Designing an antibody Fv against BolA-like protein 1

The target is BolA-like protein 1 from Rhabditida, possibly just one domain of it: MNTSKEGSVARAIHEKLHSFFSPIHLEVVCESYMHNVPKGSEKHFRVQIVSEKFEGCSVIQRHRLVNSCLADELSGHVHALRIDAIPPSKWMGQKTPESPHCRGGGGL

The starting Fv, with its heavy chain (HC) and light chain (LC) each numbered sequentially: VH: EVQLVESGGGLVQPGGSLRLSCAASGFTIILSIMHWVRKAPGKGLEWVARIFAFSGFARYADSVKGRFTISADTSKNTAYLQMNSLRAEDTAVYYCSRGHDRIEYIMAYWGQGTLVTVSS VL: DIQMTQSPSSLSASVGDRVTITCRASQDIYNYLAWYQEKPGKAPKLLIYSADKLQSGVPSRFSGSRSGTDFTLTISSLQPEDFATYYCQQIYYRPSTFGQGTKVEIK

Backbone model:
Amino acid sequence: MNTSKEGSVARAIHEKLHSFFSPIHLEVVCESYMHNVPKGSEKHFRVQIVSEKFEGCSVIQRHRLVNSCLADELSGHVHALRIDAIPPSKWMGQKTPESPHCRGGGGL
Amino acid sequence: EVQLVESGGGLVQPGGSLRLSCAASGFTIILSIMHWVRKAPGKGLEWVARIFAFSGFARYADSVKGRFTISADTSKNTAYLQMNSLRAEDTAVYYCSRGHDRIEYIMAYWGQGTLVTVSS
Amino acid sequence: DIQMTQSPSSLSASVGDRVTITCRASQDIYNYLAWYQEKPGKAPKLLIYSADKLQSGVPSRFSGSRSGTDFTLTISSLQPEDFATYYCQQIYYRPSTFGQGTKVEIK
Repeated sequence: MNTSKEGSVARAIHEKLHSFFSPIHLEVVCESYMHNVPKGSEKHFRVQIVSEKFEGCSVIQRHRLVNSCLADELSGHVHALRIDAIPPSKWMGQKTPESPHCRGGGGL
Repeated sequence: EVQLVESGGGLVQPGGSLRLSCAASGFTIILSIMHWVRKAPGKGLEWVARIFAFSGFARYADSVKGRFTISADTSKNTAYLQMNSLRAEDTAVYYCSRGHDRIEYIMAYWGQGTLVTVSS
Repeated sequence: DIQMTQSPSSLSASVGDRVTITCRASQDIYNYLAWYQEKPGKAPKLLIYSADKLQSGVPSRFSGSRSGTDFTLTISSLQPEDFATYYCQQIYYRPSTFGQGTKVEIK
């Protein structure tokens, strides 16, 4: 079982994304185990994030917002970041009990 | 310190137009959701509109769609509400608000409001 | 549109009283509810977000709770500065809607 030290980059990513985007859905997954890196490394991440802040944004603009939010992590510890940034109007994923306005539009 | 100052309210006749301004300080509006909320005399609060200044994406209450336009000028750190085809029922104090840091659809920061009176 | 029904519409209370205000949603809004305080001539102030989370800088005598579609704002010991009108707001459905308000007056 990993210690608090192993999860600190993932937790920092999650907290920063949650604070800035107020997301309807946020998933942060460490994918370092899929690469030839030392055990416990936090170098490769996948992010799926659904936020109204992506509405009216091109894919490039959405990635720019996420990268700007995570600038410290990307300049230091994180080697690769796979981003799936989705506006609520285009989200076909799972409905959650805590999704805000997307369900208010008559459901997803 | 976050501060929001509304201006541009006044007396206008039905069918007229006004433009409200919301000058922000203590933060940059480009990465925030900005709201307008109104309180009519003898009535409760009613959400009117919101915008994410970065993209210009906006949402409106059904009661104002097609008549009001929310916009933002990031170079002036100011949000606007252009109100056209005004009606007596639009008479209210109009508040500008910035969303809460964790749930931006909740209004955590409010200005002092500007009065709009629509009367013959 | 979802309706938010507050009760009572007004109440009279004394300093030190425990005050309870209820807000009922016409549909399930989960925990997507906020409470605001409005005083005459002043902007509304956020008190509670996510049904039961206390906003920074708000006194701990304020609390919120949820039971299904019924939401409660409680002031455990009313203070002179608490005489105001209180609004609930749902942000789960579009458009976001406020309750009609509850006025708390000096007895």

All structures and binding outcomes here are computer predictions, with nothing measured.

Trial 1. Evaluating HC S32Y+E104Q against the starting design gives a predicted gain. In CDR-H3, HC E104 forms a salt bridge with target K53, and the neutral amide of Q104 keeps that partner through a hydrogen bond. HC position 32, in CDR-H1, has no steady target contact as serine or tyrosine. The pose shifts, and neither change can be credited alone. Both carry forward into the parent, meaning the best design so far.

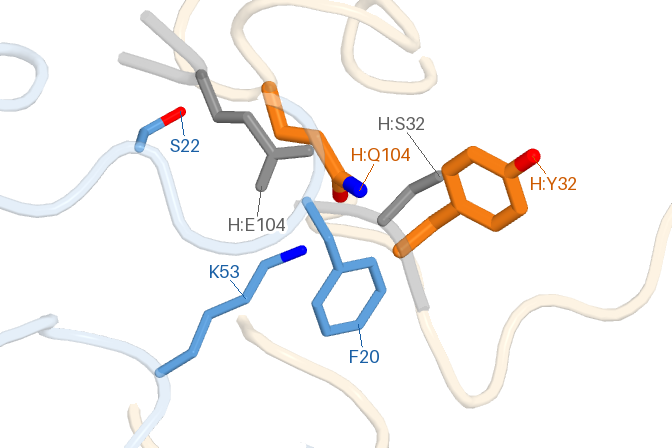
HC S32Y+E104Q with target F20, S22 and K53, showing old side chains in gray, new ones in orange and target residues in blue. In every panel, a dashed line is a polar contact in that particular model; a bond that most other predictions lack is treated as absent in the text.

Trial 2. Flagging LC Y92N: probably looser than the parent, in the prediction. This CDR-L3 tyrosine lies against target P100 in the starting design, but in the parent it only grazes target G106. The smaller asparagine makes no steady contact, and the pose moves. So light a touch hardly explains the loss, and the parent keeps Y92.

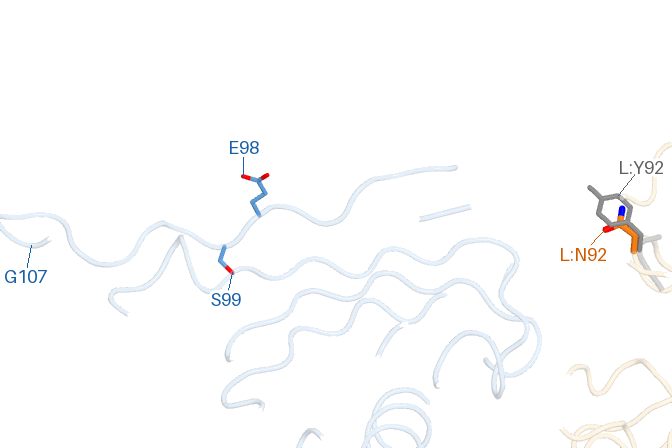
LC Y92N with target E98, S99 and G107.

Trial 3. Note on HC F57L: predicted binding goes down sharply. HC F57, in CDR-H2, rests against target E52 and E55, whereas the leucine variant cannot be placed on the target with confidence. Glutamate has a short hydrocarbon stretch behind its charge, and a flat ring may cover two of these better than a branched side chain does. F57 stays.

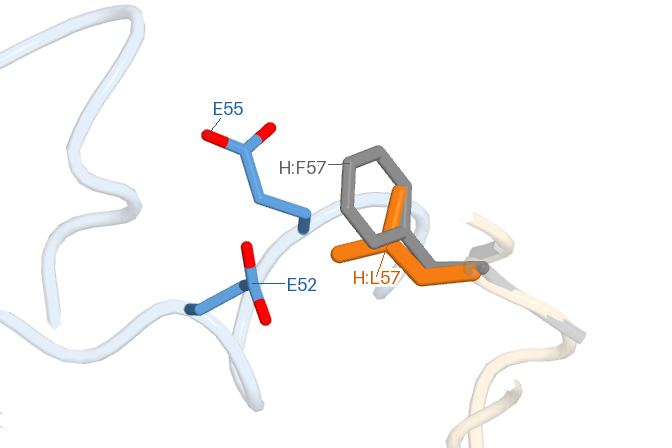
HC F57L laid onto the parent's pose, with target E52 and E55.

Trial 4. The modeled complex suggests that HC Y105K greatly loosens binding relative to the parent. This CDR-H3 tyrosine both leans on target E52 and hydrogen-bonds to it. Lysine might look like a natural partner for a glutamate, yet the variant has no reliable pose. Opposite charge apparently cannot replace a rigid ring tipped with a hydrogen-bond donor, so Y105 stays.

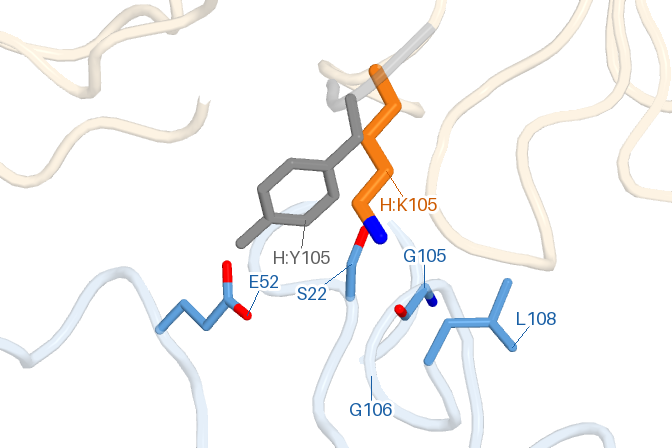
HC Y105K with target S22, E52, G105, G106 and L108.

Trial 5. As for HC Q104S, it seems to hurt predicted binding. HC Q104 hydrogen-bonds to target K53, while serine only brushes target F20 and K53. The pose shifts and LC R94 gains a salt bridge to target E52, without making up the difference. Serine is probably too short to serve K53 as glutamine does. The parent keeps Q104.

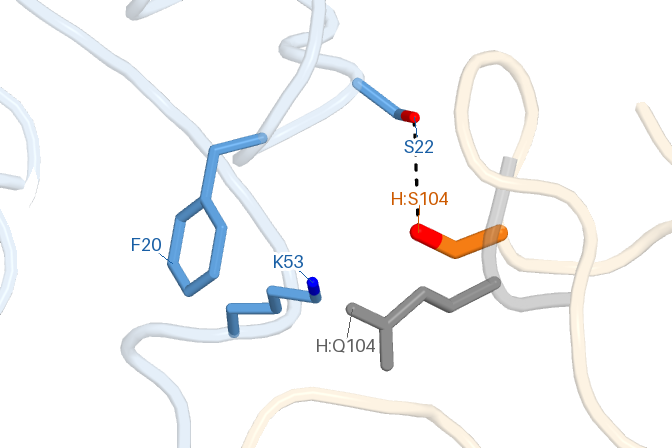
HC Q104S with target F20, S22 and K53.

Trial 6. Seemingly, the HC F52Y variant's predicted affinity is far lower than the parent's. HC F52, in CDR-H2, sits against target K53 and L65, and with tyrosine there is no trustworthy pose. The only addition is a hydroxyl, which may be crowded or lack a polar partner beside the leucine and the lysine's hydrocarbon stem. F52 is retained.

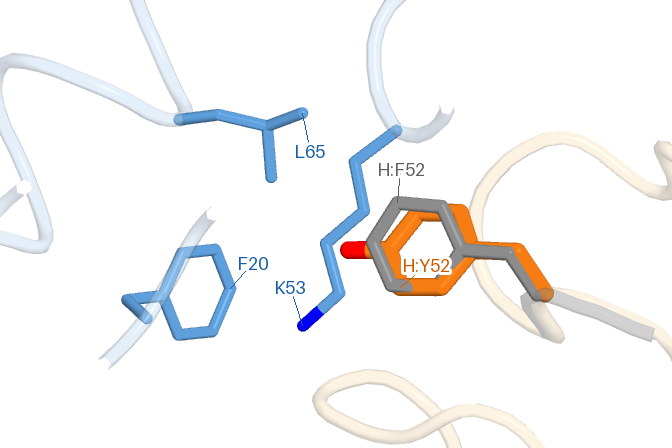
HC F52Y laid onto the parent's pose, with target F20, K53 and L65.

Trial 7. HC R102K is next, and the verdict is a predicted gain. In the parent, this CDR-H3 arginine only skims target S19 and S22. Lysine skims the same pair plus target H18, in a shifted pose. It keeps the positive charge with a smaller tip, which might let the loop settle more easily, though such faint contacts establish no cause. K102 joins the parent.

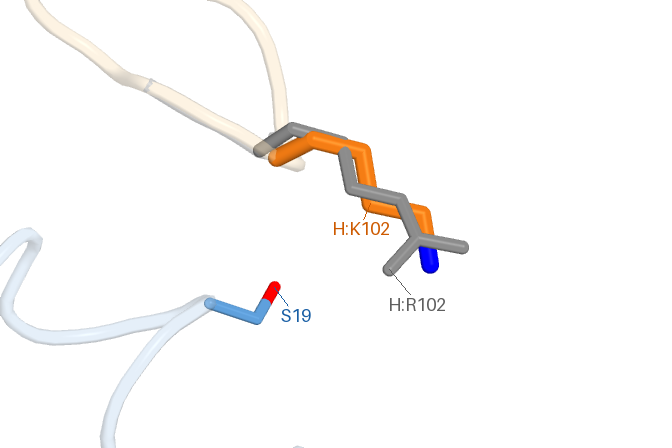
HC R102K with target S19.

Trial 8. Flagging HC L31I: modeled as probably much looser than the parent. HC L31, in CDR-H1, nestles against target F20, and the isoleucine variant yields no dependable placement. The two side chains are equally large and similarly hydrophobic, but isoleucine branches right next to the backbone. That could spoil the fit to the target's ring or disturb the loop. L31 stays.

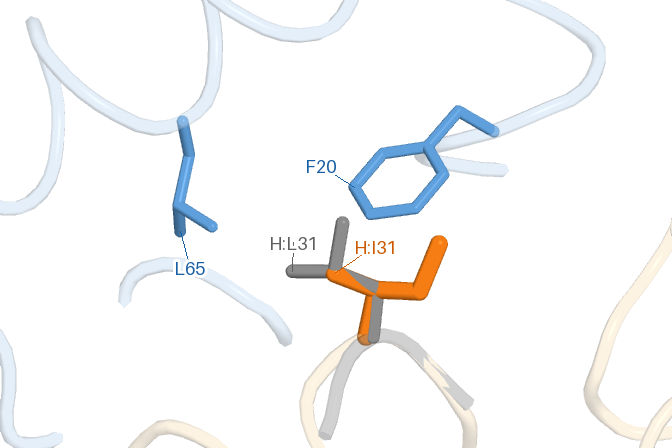
HC L31I with target F20 and L65.

Trial 9. Note on LC Y32E: predicted binding drops steeply. The CDR-L1 tyrosine makes marginal contact with target H18, and glutamate has no steady contact at all. The pose shifts, and a new hydrogen bond from the HC Q104 backbone to target S22 does not rescue it. The penalty is more than the lost contact would suggest. Y32 remains in the LC.

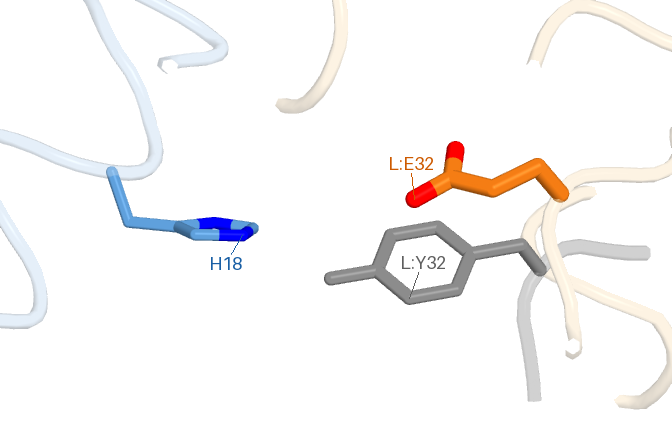
LC Y32E with target H18.

Trial 10. The model suggests that LC I29T leaves binding about where the parent has it. Neither isoleucine nor threonine has a steady target contact at this CDR-L1 position. Both branch next to the backbone, so the loop may accommodate the smaller, more polar residue with little effect on the interface. With no advantage shown, the parent keeps I29.

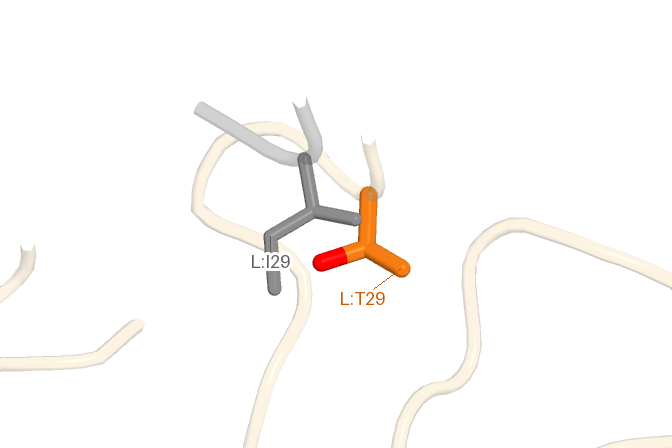
LC I29T, with no target residue near enough to draw.

Trial 11. As for HC F57W+R59L, the pair seems to hurt predicted binding badly. Both sit in CDR-H2. Tryptophan still covers target E52 and E55, but replacing HC R59 removes a salt bridge to target E52, and leucine makes no steady contact. The pose moves, and HC Y105 also loses its hydrogen bond to that glutamate. Stripping E52 of two polar partners is a plausible cause, although the bulkier ring could share the blame. Neither change is kept.

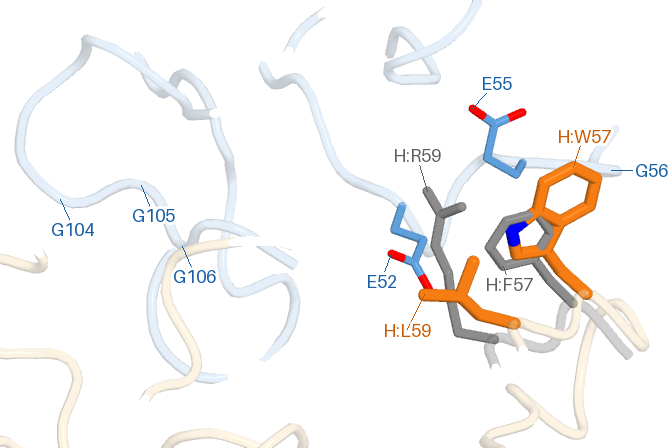
HC F57W+R59L with target E52, E55, G56, G104, G105 and G106.

Trial 12. The LC Y32H variant's computed affinity appears much lower than the parent's. Histidine gives up the tyrosine's light touch on target H18, and the HC D101 backbone loses its hydrogen bond to target S19. A smaller aromatic ring thus fails here, as glutamate does. The full tyrosine may help position the neighboring CDR-H3, though the contacts do not prove it. LC Y32 stays.

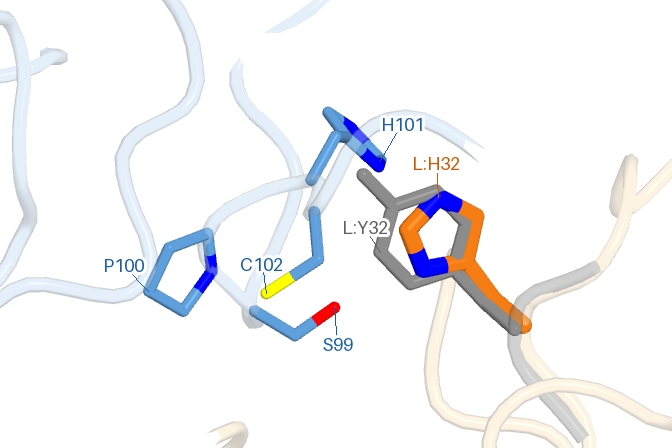
LC Y32H, with the parent laid onto the variant's pose, beside target S99, P100, H101 and C102.

Trial 13. For HC D101E, the verdict is a large predicted loss. HC D101, in CDR-H3, hydrogen-bonds through its backbone to target S19, while E101 merely grazes that serine in a shifted pose. The charge is unchanged and glutamate has the same backbone groups, so the extra methylene probably acts indirectly, perhaps by altering the loop's shape. The parent keeps D101.

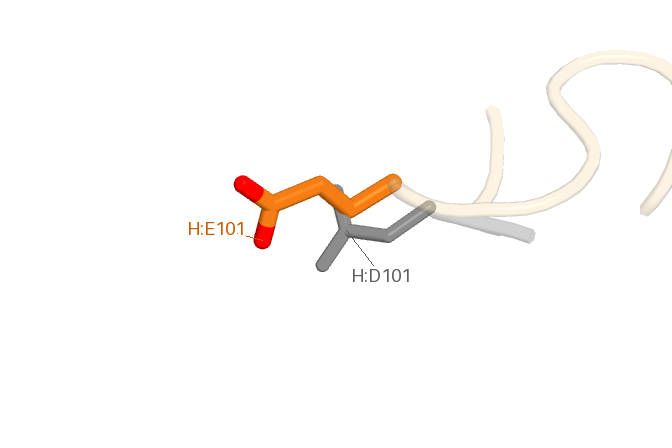
HC D101E, with no target residue near enough to draw.

Trial 14. Flagging HC Y105V: expected to be far looser than the parent. The tyrosine now lies against target S22 while hydrogen-bonding to target E52, and the valine variant has no convincing pose. Valine offers a little hydrophobic surface but lacks both the reach and the hydroxyl. Together with the lysine result, this suggests that neither charge nor greasiness alone is enough. Y105 stays.

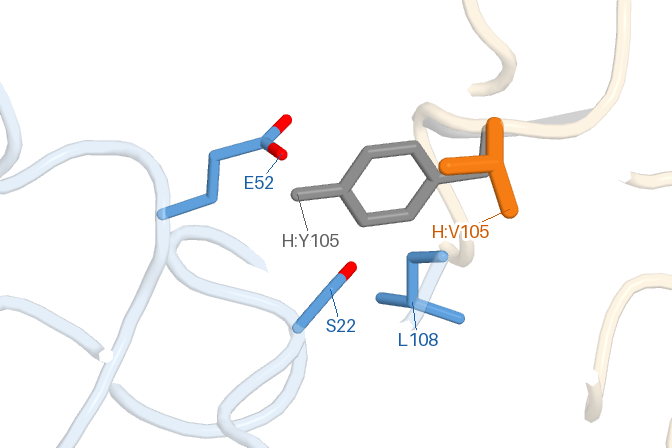
HC Y105V laid onto the parent's pose, with target S22, E52 and L108.

Trial 15. Note on HC I103N: predicted binding goes up. This CDR-H3 isoleucine hardly meets target S22, whereas asparagine hydrogen-bonds to it. An amide is a sensible match for a polar loop residue, and that likely helps. The pose shifts and the HC D101 backbone bond to target S19 disappears, so losing that bond cannot be a full explanation for trials 12 and 13. N103 is carried forward.

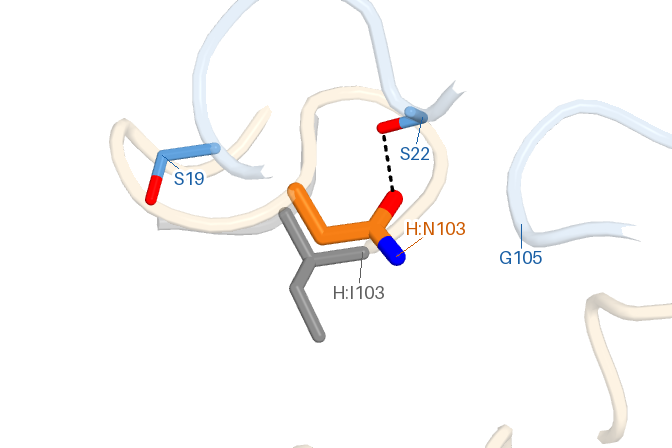
HC I103N with target S19, S22 and G105.

Trial 16. Modeling suggests that HC Y105G loosens binding severely compared with the parent. Here the tyrosine is in close contact with target S22 and E52 and still hydrogen-bonds to the latter. Glycine removes the side chain and adds flexibility to CDR-H3, and no credible pose emerges. As with lysine and valine, the likely problem is losing ring and hydroxyl together. Y105 is kept.

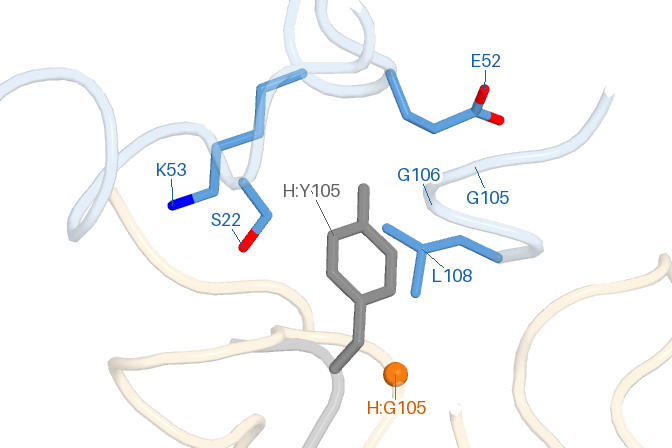
HC Y105G with target S22, E52, K53, G105, G106 and L108.

Trial 17. As for HC I33F+D101E, the combination seems to hurt predicted binding. In CDR-H1, phenylalanine presses against target K53 just as isoleucine does. HC E101 brushes target S19 and F20, where D101 brushes only S19. In the shifted pose, the backbones of HC L31 and Q104 gain hydrogen bonds to target K53 and S22 respectively, but Q104 loses its bond to K53. D101E is unfavorable alone in an earlier parent, so it is a suspect, while I33F is never tested separately. Neither is adopted.

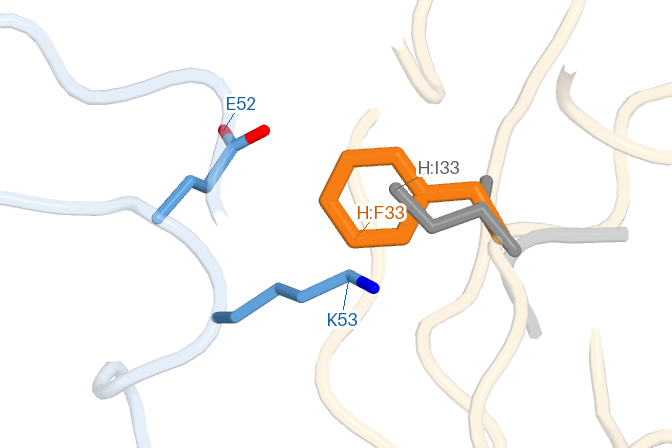
HC I33F with target E52 and K53.

The best design overall is the one from trial 15, carrying HC S32Y+R102K+I103N+E104Q with the LC unchanged. It is predicted to bind far better than the start, with moderate confidence in the modeled interface.

Its sequence is: VH: EVQLVESGGGLVQPGGSLRLSCAASGFTIILYIMHWVRKAPGKGLEWVARIFAFSGFARYADSVKGRFTISADTSKNTAYLQMNSLRAEDTAVYYCSRGHDKNQYIMAYWGQGTLVTVSS VL: DIQMTQSPSSLSASVGDRVTITCRASQDIYNYLAWYQEKPGKAPKLLIYSADKLQSGVPSRFSGSRSGTDFTLTISSLQPEDFATYYCQQIYYRPSTFGQGTKVEIK

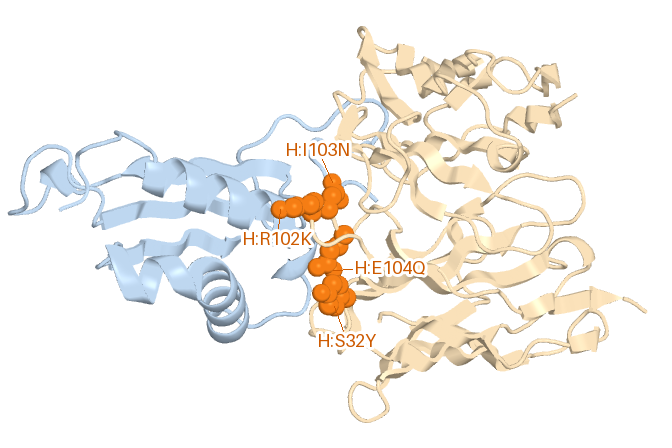
The whole final complex, with the target in pale blue, the binder in pale orange and side chains that differ from the start as orange spheres.

For this target, the predictions favor surrounding E52 with both charge and aromatic surface. HC R50 and R59 form salt bridges to it, HC F57 lies across it and target E55, and HC Y105 supplies a ring and a hydrogen bond. Beside these, HC S55 bonds to the backbone of target E55.

The helical patch of target F20, K53, Q61 and L65 is best met by well-fitted nonpolar side chains. HC L31 covers F20, HC I33 and F52 lie against K53, and HC F52 and F54 share L65, with F54 also reaching target C57 and Q61. For polar contacts from CDR-H3, the predictions favor amides: HC N103 for target S22 and HC Q104 for target K53. They also prefer lysine to arginine at HC 102 and aspartate to glutamate at HC 101.

On the LC, tyrosines are favored at 92 and at 32, which hydrogen-bonds to target H18 in the final model. LC R94 and S96 join HC R50 around target L108, although those three positions are never varied.

The predictions argue against shortening HC Q104, giving up the rings at HC 57 and 105, or taking polar partners away from target E52. They also warn against assuming that a conservative change or a lightly touching position is safe: HC L31I, F52Y and D101E and both replacements of LC Y32 all carry large predicted losses.